Client: How does an antibody grip a surface where charged lysines sit beside small, greasy side chains and a strand backbone? My target is Alba, an archaeal DNA/RNA-binding protein: MSEESHVLIGKKPVMKYVSACMASFNAGSKRVVLKARGKAISRAVDAAELLRRVFMKDVEVEKIEIGTEEVERQNGIKLNISTMEISLIKK

My starting Fv is: VH: QVQLVQSGAEVKKPGASVKVSCKASGYTSGVYLFHWVRQAPGQGLEWMGYIFMYGTYKKYNEKFKGKATMTSDTSASTAYMELSSLRSDDTAVYYCAREGVSDEDDSEYWGQGTTVTVSS VL: DIVMTQSPSTLSASVGDRVTITCKASQSVDINLAWYQQKPGKAPKLLISDFDDLQSGVPSRFSGSGSGTEFTLTISSLQPDDFATYFCQQSLNYPYTFGQGTKLEIK

A model of the two together, with the target as the first chain:
Amino acid sequence: MSEESHVLIGKKPVMKYVSACMASFNAGSKRVVLKARGKAISRAVDAAELLRRVFMKDVEVEKIEIGTEEVERQNGIKLNISTMEISLIKK
Amino acid sequence: QVQLVQSGAEVKKPGASVKVSCKASGYTSGVYLFHWVRQAPGQGLEWMGYIFMYGTYKKYNEKFKGKATMTSDTSASTAYMELSSLRSDDTAVYYCAREGVSDEDDSEYWGQGTTVTVSS
Amino acid sequence: DIVMTQSPSTLSASVGDRVTITCKASQSVDINLAWYQQKPGKAPKLLISDFDDLQSGVPSRFSGSGSGTEFTLTISSLQPDDFATYFCQQSLNYPYTFGQGTKLEIK
């Protein structure tokens, strides 16, 4: 497992993402980065909070980065979507 | 593309054990897990649990705790399931399936199945 | 455990027919519903995830709808390759559970 693992947050139940983070840290990753766009941002926060408060209390939020990504839809229609990356580290 | 190749069919007597393997080949990066699913003759599908390829996290269907033991060997890209104290009603096809956890990597791949026959 | 109940258990239809298969959950599974196709001697094949997300390579005649406790799989114009057994599966709560299956047969 690399020093840093990435988890792209989508529509799966929050516990699937929490389990992925636990598996990554237990395999030796030092940092897990949750990446999310749009509606998935709330689920990313839910996963990070559930992980650190309930399952791995020695994990902390290292940083939170927000941004905007332009996506192109339907023959050139362009939309802006919010993005978030939550970096988690083990103390 | 990822391919899952399972070990061959097994014929066992009651009380024996069996260990089924599921080897992944092809490019495999990211966070993923292996499900085990059984199908008894003429019956539907039954989820047995999953194990993450990396680390030790796993989840069993309570029905199969004590019967099934899931393990993995990351260096061989192989998941294993051992069934103990076999009975005739353990006769089934056992499938493994690989699931990615990330949206970019949420493809699902299935092994060909391993037939386990338990007869007295 | 969340019980997934499919109806009908067996469905006879002809090529070109529109068919629907229903899956009911004993409690809400939100959007966490998948549809699988299985042909004799073969592994199940995922058709639809998240109740309505068609998997890559699956023909557009397949569609999913519903939410919560009731879901449907629709085949808009049945083709010879579609005669198989279909399963729904919920993945919200452990243990994950499948419906009992619907066998789609040629009339």
């Amino acid at each position: 497992m690399s020093e840093e693992s990435h988890v792209l947050i989508g529509k799966k139940p929050v516990m699937k993402y929490v389990s992925a983070c636990m598996a990554s840290f237990n395999a030796g990753s030092k940092r897990v980065v949750l990446k999310a766009r749009g509606k998935a941002i709330s689920r990313a926060v839910d996963a990070a909070e559930l992980l650190r408060r309930v399952f791995m209390k020695d994990v902390e939020v290292e940083k939170i980065e927000i941004g905007t990504e332009e996506v192109e839809r339907q023959n050139g229609i362009k939309l802006n979507i919010s993005t978030m990356e939550i970096s988690l580290i083990k103390k | 593309q990822v391919q899952l190749v399972q070990s061959g069919a097994e014929v066992k007597k009651p009380g024996a054990s069996v260990k089924v393997s599921c080897k992944a080949s092809g490019y495999t990066s990211g966070v993923y897990l292996f499900h085990w699913v059984r199908q008894a003759p003429g019956q539907g599908l039954e989820w047995m649990g999953y194990i993450f390829m990396y680390g030790t996290y796993k989840k069993y269907n309570e029905k199969f705790k004590g019967k099934a033991t899931m393990t993995s060997d990351t260096s061989a890209s192989t998941a294993y399931m051992e069934l103990s104290s076999l009975r005739s009603d353990d006769t089934a096809v056992y499938y493994c399936a690989r699931e990615g956890v990330s949206d970019e990597d949420d493809s699902e791949y299935w092994g060909q199945g391993t037939t386990v026959t338990v007869s007295s | 455990d969340i019980v997934m109940t499919q109806s009908p258990s067996t469905l006879s239809a002809s090529v070109g027919d529109r068919v629907t298969i229903t899956c009911k959950a004993s409690q809400s599974v939100d959007i966490n519903l998948a549809w699988y196709q299985q042909k004799p001697g073969k592994a199940p094949k995922l058709l639809i995830s998240d109740f309505d997300d068609l998997q890559s390579g699956v023909p557009s005649r397949f569609s999913g709808s519903g939410s919560g406790t009731e879901f449907t799989l629709t085949i808009s114009s049945l083709q010879p390759d579609d005669f198989a057994t279909y399963f729904c599966q919920q993945s919200l709560n452990y243990p994950y559970t499948f419906g009992q299956g619907t066998k789609l047969e040629i009339k």

Consultant: It has to repay the cost of stripping water from polar groups while fitting the nonpolar ones. Every structure and binding verdict here comes from computation, not experiment. Numbering runs sequentially along each chain. Binder residues are labelled heavy or light, and the rest are Alba's. Each variant is compared with the template, the best design so far.

Client: Evaluate heavy Phe52 to Tyr, heavy Glu104 to Leu and light Leu92 to Phe.

Consultant: Predicted affinity decreases. In the template, heavy Phe52 rests on Alba's helix at Ser19, Ala20 and Ala23, heavy Glu104 meets Leu8, and light Leu92 grazes Pro13. A hydroxyl may suit that alanine patch poorly, but the variant has no reliable placement to confirm this.

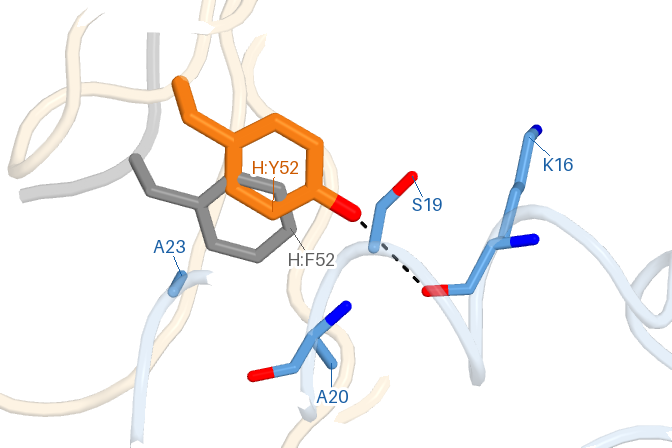
Heavy Phe52 to Tyr near Ser19, Ala20 and Ala23, with the old side chain gray, the new orange and target residues blue. Only one of the repeated predictions is pictured each time, with dashes for its possible hydrogen bonds; the discussion ignores those that don't recur across predictions.

Client: With heavy Val101 to Glu, heavy Asp103 to Thr and light Asp50 to Gln, is the binder less sticky?

Consultant: Yes, it is modelled as less sticky. Heavy Val101 normally lies against Lys16, Tyr17 and Ala20, heavy Asp103 against Leu8, and light Asp50 against Lys11. The new contacts are uncertain, though burying a charge in valine's place could be costly.

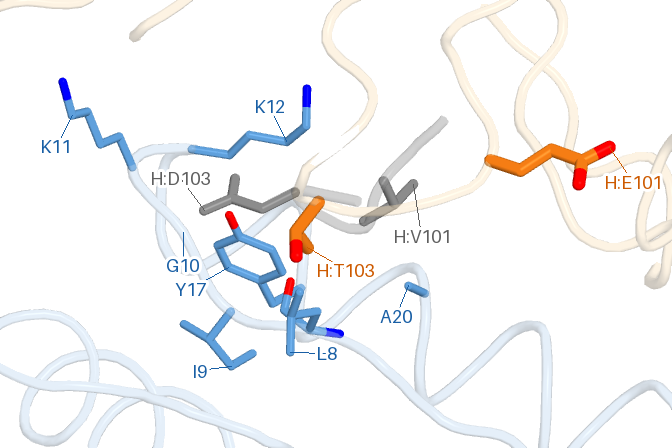
Heavy Asp103 to Thr and Val101 to Glu, overlaid on the template's pose near Leu8, Tyr17 and Ala20.

Client: If we swap heavy Asp103 to Ile, heavy Glu104 to Leu and light Asn32 to Ile, does the hold change?

Consultant: Yes, the predicted hold loosens. The original acids touch Leu8, and light Asn32 touches Pro13. Greasier side chains seem natural partners for those residues, yet no dependable arrangement emerges.

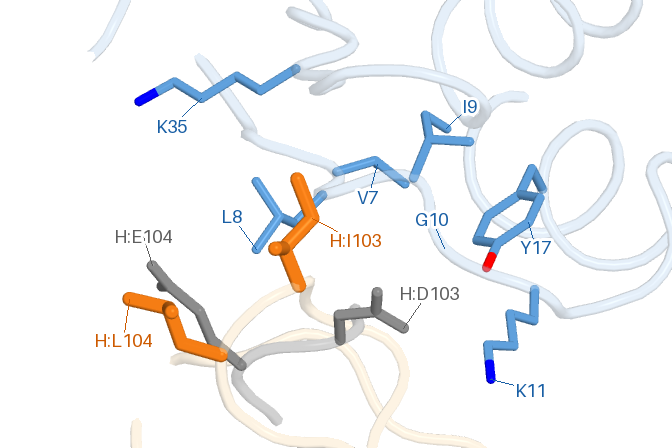
Heavy Asp103 to Ile and Glu104 to Leu, overlaid on the template's pose near Val7, Leu8 and Ile9.

Client: Pick the word for heavy Ser102 to Ile with heavy Asp103 to Val: stronger or weaker?

Consultant: Weaker, by prediction. Heavy Ser102 only brushes Leu8 on Alba's strand, while heavy Asp103 leans on it. The variant's position is unresolved, but extra grease here again appears insufficient.

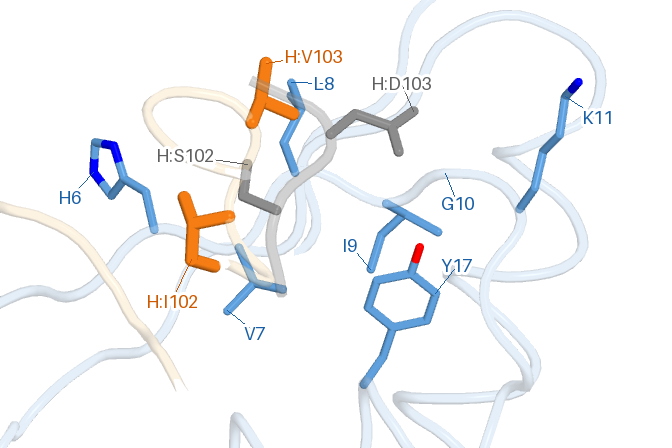
Heavy Ser102 to Ile and Asp103 to Val, overlaid on the template's pose near His6, Val7 and Leu8.

Client: Assume heavy Phe52 to Tyr, heavy Tyr54 to Met and heavy Gly55 to Gln. Does binding drop?

Consultant: Yes, it is predicted to drop. These mutations alter the ring on the helix, the tyrosine against Met1 and Ala27, and a glycine skimming Ala23 and Asn26. Without a trustworthy complex, I cannot single out a cause.

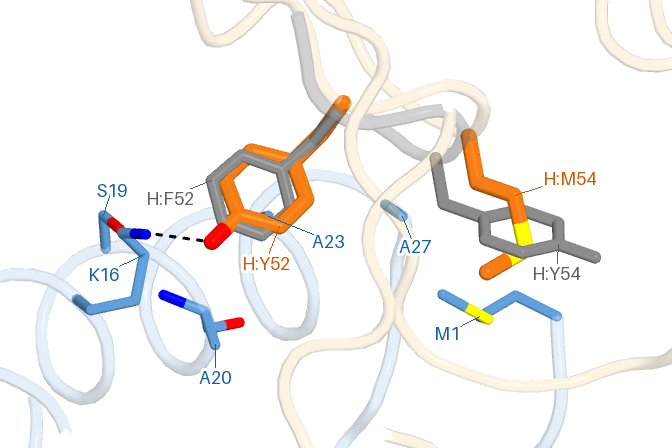
Heavy Phe52 to Tyr and Tyr54 to Met, with Met1, Ala20, Ala23 and Ala27.

Client: Are heavy Tyr54 to Lys, heavy Gly100 to Asp and heavy Ser102 to Asn expected to increase affinity?

Consultant: Yes, a large increase is expected, and this becomes the template. Where serine hardly reaches Leu8, heavy Asn102 sits against it and hydrogen-bonds to the His6 and Leu8 backbone. An amide can both donate and accept, which suits an exposed strand. Heavy Lys54 gives up tyrosine's packing, and heavy Asp100, like glycine, merely grazes Lys12.

Elsewhere, heavy Asp106 gains a salt bridge to Lys12, heavy Tyr50 bonds to Ser19 and heavy Tyr57 meets Ala23, while heavy Glu104 leaves Leu8 and light Tyr96 loses its hydrogen bond to Lys16. The asparagine plausibly contributes, but no variant isolates it.

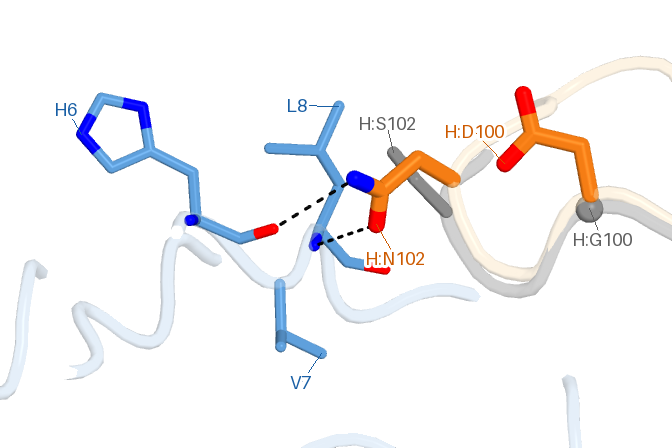
Heavy Ser102 to Asn and Gly100 to Asp, with His6, Val7 and Leu8.

Client: Evaluate heavy Phe52 to Ile, heavy Asn102 to Thr and light Tyr94 to Thr.

Consultant: Computed affinity decreases sharply. The ring on the helix, the amide on the strand and light Tyr94's ring against Met15 disappear together. Any might matter, and their replacements cannot be placed with confidence.

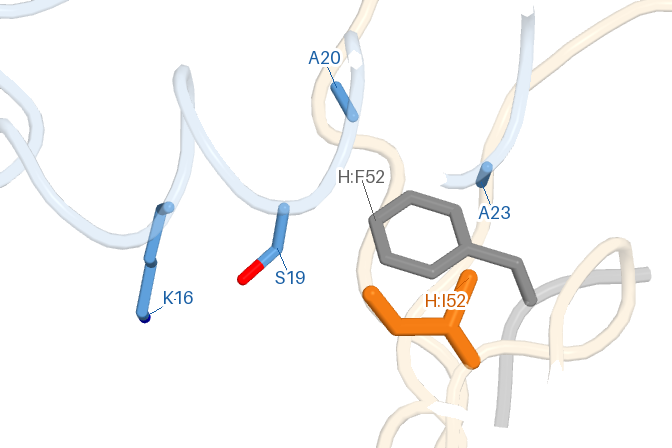
Heavy Phe52 to Ile, with Ser19, Ala20 and Ala23.

Client: Do heavy Asn102 to Tyr and light Ile31 to Val make it less sticky?

Consultant: Yes, far less sticky in the prediction, with no settled binding geometry. Light Ile31 scarcely reaches Lys11 in this template, so I suspect the tyrosine, which is poorly shaped to reproduce asparagine's backbone bonds.

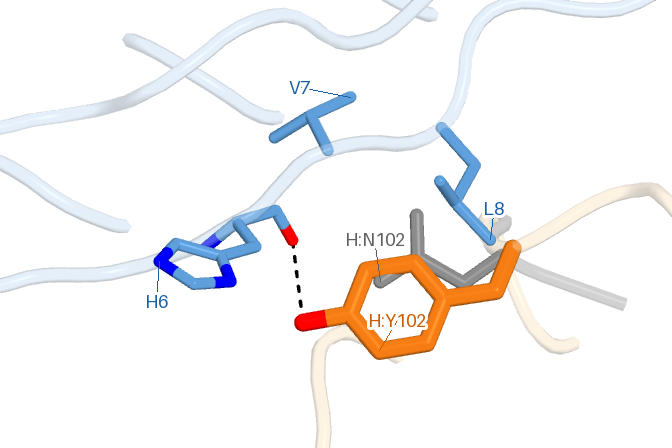
Heavy Asn102 to Tyr, with His6, Val7 and Leu8.

Client: Does it hold differently with heavy Gly55 to Phe, heavy Val101 to Trp and light Ser91 to Tyr?

Consultant: Yes, the modelled hold is much poorer. Heavy Gly55 skims the helix, heavy Val101 nestles against it, and light Ser91 brushes Pro13. Large rings may crowd these spots, although their contacts remain unknown.

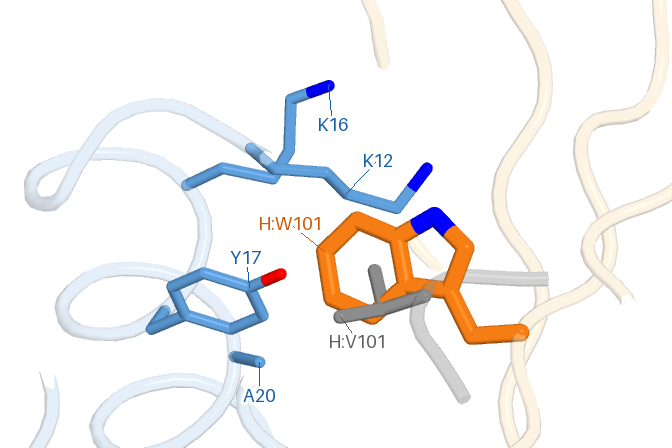
Heavy Val101 to Trp, overlaid on the template's pose near Lys16, Tyr17 and Ala20.

Client: Light Tyr94 to Thr with light Tyr96 to Glu: stronger or weaker?

Consultant: Stronger, by prediction, and both mutations join the template. Light Tyr96 only grazes Lys16, whereas glutamate forms a salt bridge with it. Light Thr94 gives up the Met15 contact. Heavy Tyr57 takes over from heavy Tyr50 in bonding to Ser19, and heavy Val101 eases off Lys16. Charge pairing is the likeliest explanation, though the mutations come together.

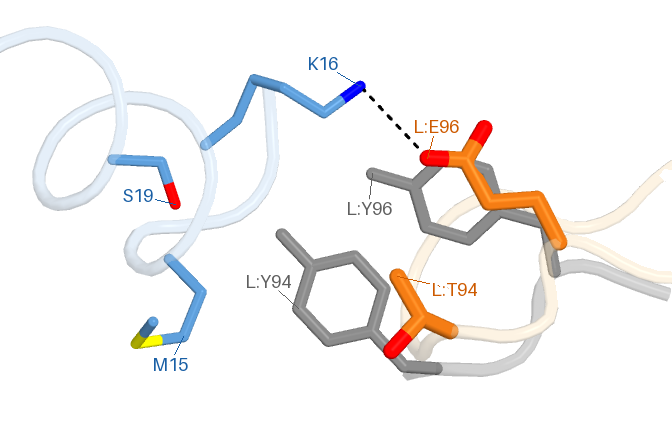
Light Tyr94 to Thr and Tyr96 to Glu, with Met15, Lys16 and Ser19.

Client: Assume heavy Glu99 to Tyr and light Asp50 to Phe. Does binding drop?

Consultant: Yes, a steep drop is predicted. Heavy Glu99 forms salt bridges with Lys12 and Lys16, while tyrosine just lies against them. Light Phe50 keeps contact with Lys11 and adds Lys12. Heavy Val101 gains a backbone hydrogen bond to Lys12, but light Asn32 loses its bond to Lys11's backbone. Aromatic packing seems a poor substitute for charge here.

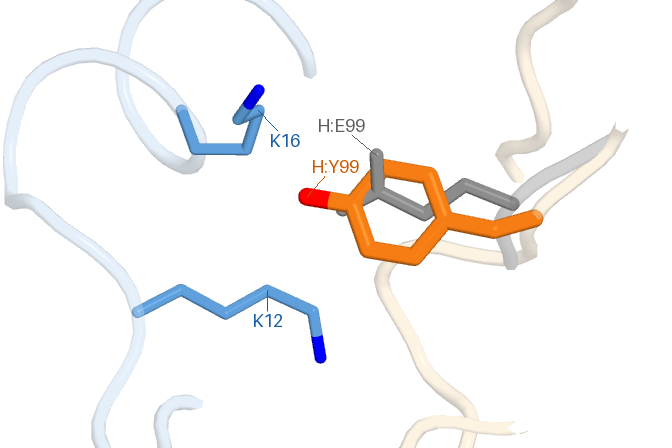
Heavy Glu99 to Tyr, with Lys12 and Lys16.

Client: Should heavy Tyr50 to Thr, heavy Thr56 to Leu and light Ile31 to Glu increase affinity?

Consultant: No, a large decrease is expected. Light Ile31 now rests against Lys11, and glutamate barely reaches it, forming no salt bridge. Lysine's hydrocarbon stem may want a nonpolar neighbour. Heavy Thr50 loses faint contacts with Lys16 and Ser19, while heavy position 56 grazes Asn26 either way. These modest changes do not fully explain the decline.

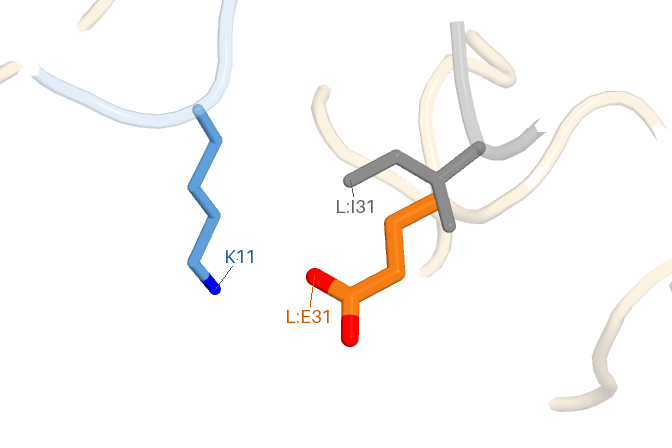
Light Ile31 to Glu, with Lys11.

Client: Evaluate heavy Tyr50 to Phe with heavy Glu99 to Ala.

Consultant: Predicted affinity decreases greatly. Heavy Phe50 still brushes Lys16, but alanine abandons the salt bridges to Lys12 and Lys16, and light Asn32 again loses its backbone bond. The missing acid is the main suspect.

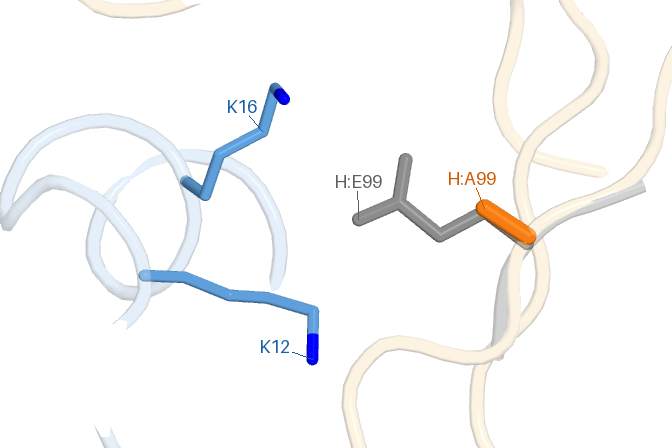
Heavy Glu99 to Ala, with Lys12 and Lys16.

Client: Is it less sticky with heavy Phe52 to Gln, heavy Val101 to Met and light Asp50 to Pro?

Consultant: Yes, it is modelled as far less sticky. Heavy Gln52 keeps Ala23 but loses Ser19 and Ala20. Heavy Met101 keeps Tyr17 and trades Ala20 for Lys12 and Lys16, while light Pro50 stays against Lys11. Heavy Glu104 returns to Leu8, but the unmutated heavy Asn102 loses its strand bonds, suggesting that the loop shifts.

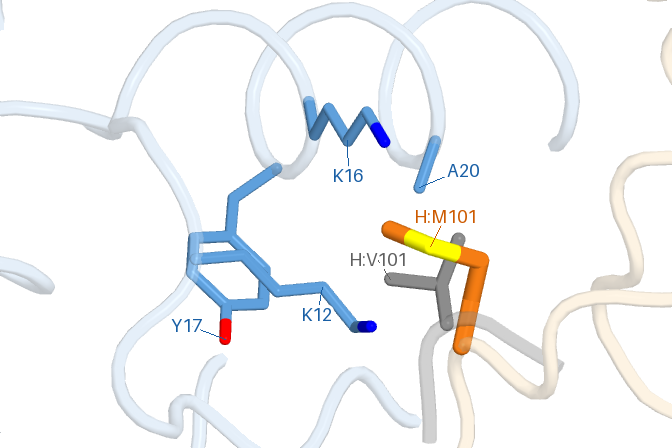
Heavy Val101 to Met, with Lys12, Lys16, Tyr17 and Ala20.

Client: If we swap heavy Thr56 to Ser, heavy Glu99 to Asp and heavy Asn102 to Thr, does the hold change?

Consultant: Yes, it is predicted to loosen. Heavy Asp99 preserves the salt bridges, and heavy Ser56 loses only a glancing touch on Asn26. Heavy Thr102 still lies against Val7 and Leu8 but lacks the backbone bonds, which may account for the loss.

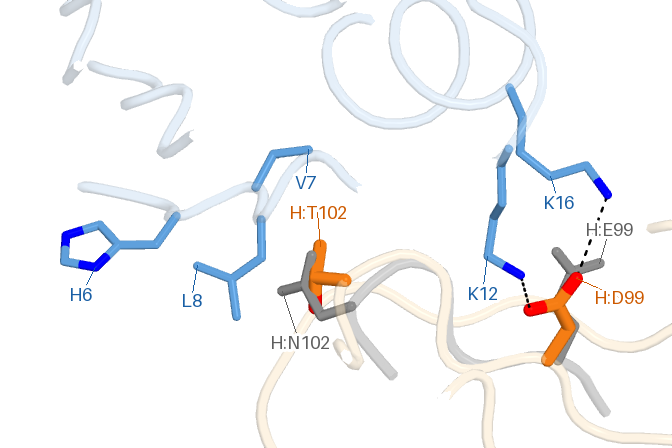
Heavy Asn102 to Thr and Glu99 to Asp, with His6, Leu8, Lys12 and Lys16.

Client: Heavy Tyr57 to Glu, heavy Asn102 to Leu and light Ser91 to Gly: stronger or weaker?

Consultant: Much weaker, as computed. Heavy Glu57 retains Met22 but loses Ser19 and Ala23. Heavy Leu102 touches only Val7, and its side chain cannot hydrogen-bond. Light position 91 grazes Pro13 as before, so the damage probably lies at the helix and strand.

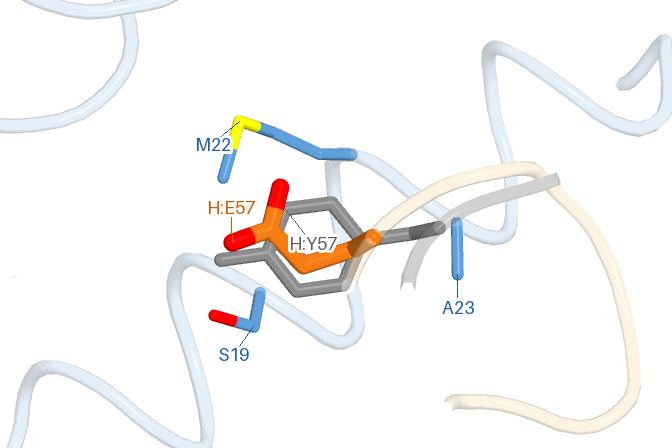
Heavy Tyr57 to Glu, with Ser19, Met22 and Ala23.

Client: Which design comes out best?

Consultant: The one carrying heavy Tyr54 to Lys, Gly100 to Asp and Ser102 to Asn, plus light Tyr94 to Thr and Tyr96 to Glu. It is predicted to bind far better than the start, with a confidently modelled interface: VH: QVQLVQSGAEVKKPGASVKVSCKASGYTSGVYLFHWVRQAPGQGLEWMGYIFMKGTYKKYNEKFKGKATMTSDTSASTAYMELSSLRSDDTAVYYCAREDVNDEDDSEYWGQGTTVTVSS VL: DIVMTQSPSTLSASVGDRVTITCKASQSVDINLAWYQQKPGKAPKLLISDFDDLQSGVPSRFSGSGSGTEFTLTISSLQPDDFATYFCQQSLNTPETFGQGTKLEIK

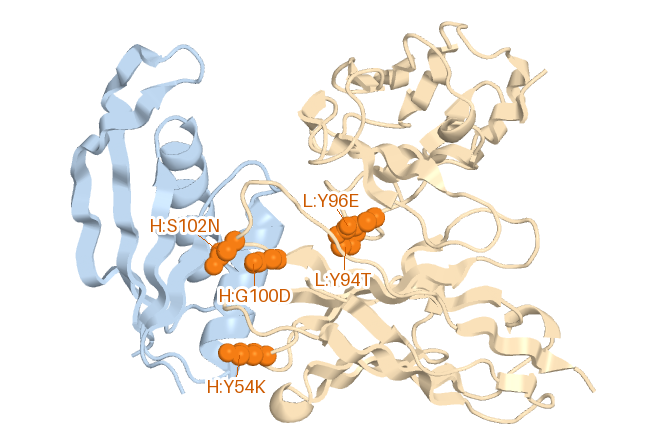
The whole final complex, with Alba pale blue, the binder pale orange and side chains that differ from the start as orange spheres.

Client: So what does Alba want from a binder?

Consultant: At the lysines, the predictions favor well-placed acids: heavy Glu99 for Lys12 and Lys16, heavy Asp106 for Lys12, light Glu96 for Lys16 and light Asp53 for Lys11, with nonpolar light Ile31 alongside. For exposed backbone they favor small amides, heavy Asn102 at the strand and light Asn32 at Lys11. On the helix they favor rings at heavy 52 and 57 and compact valines at heavy 31 and 101.

They disfavor removing the charge at heavy 99, enlarging heavy 101, making heavy 102 to 104 greasy, or adding an acid merely because a lysine is nearby. Since every variant combines mutations, each preference remains an inference.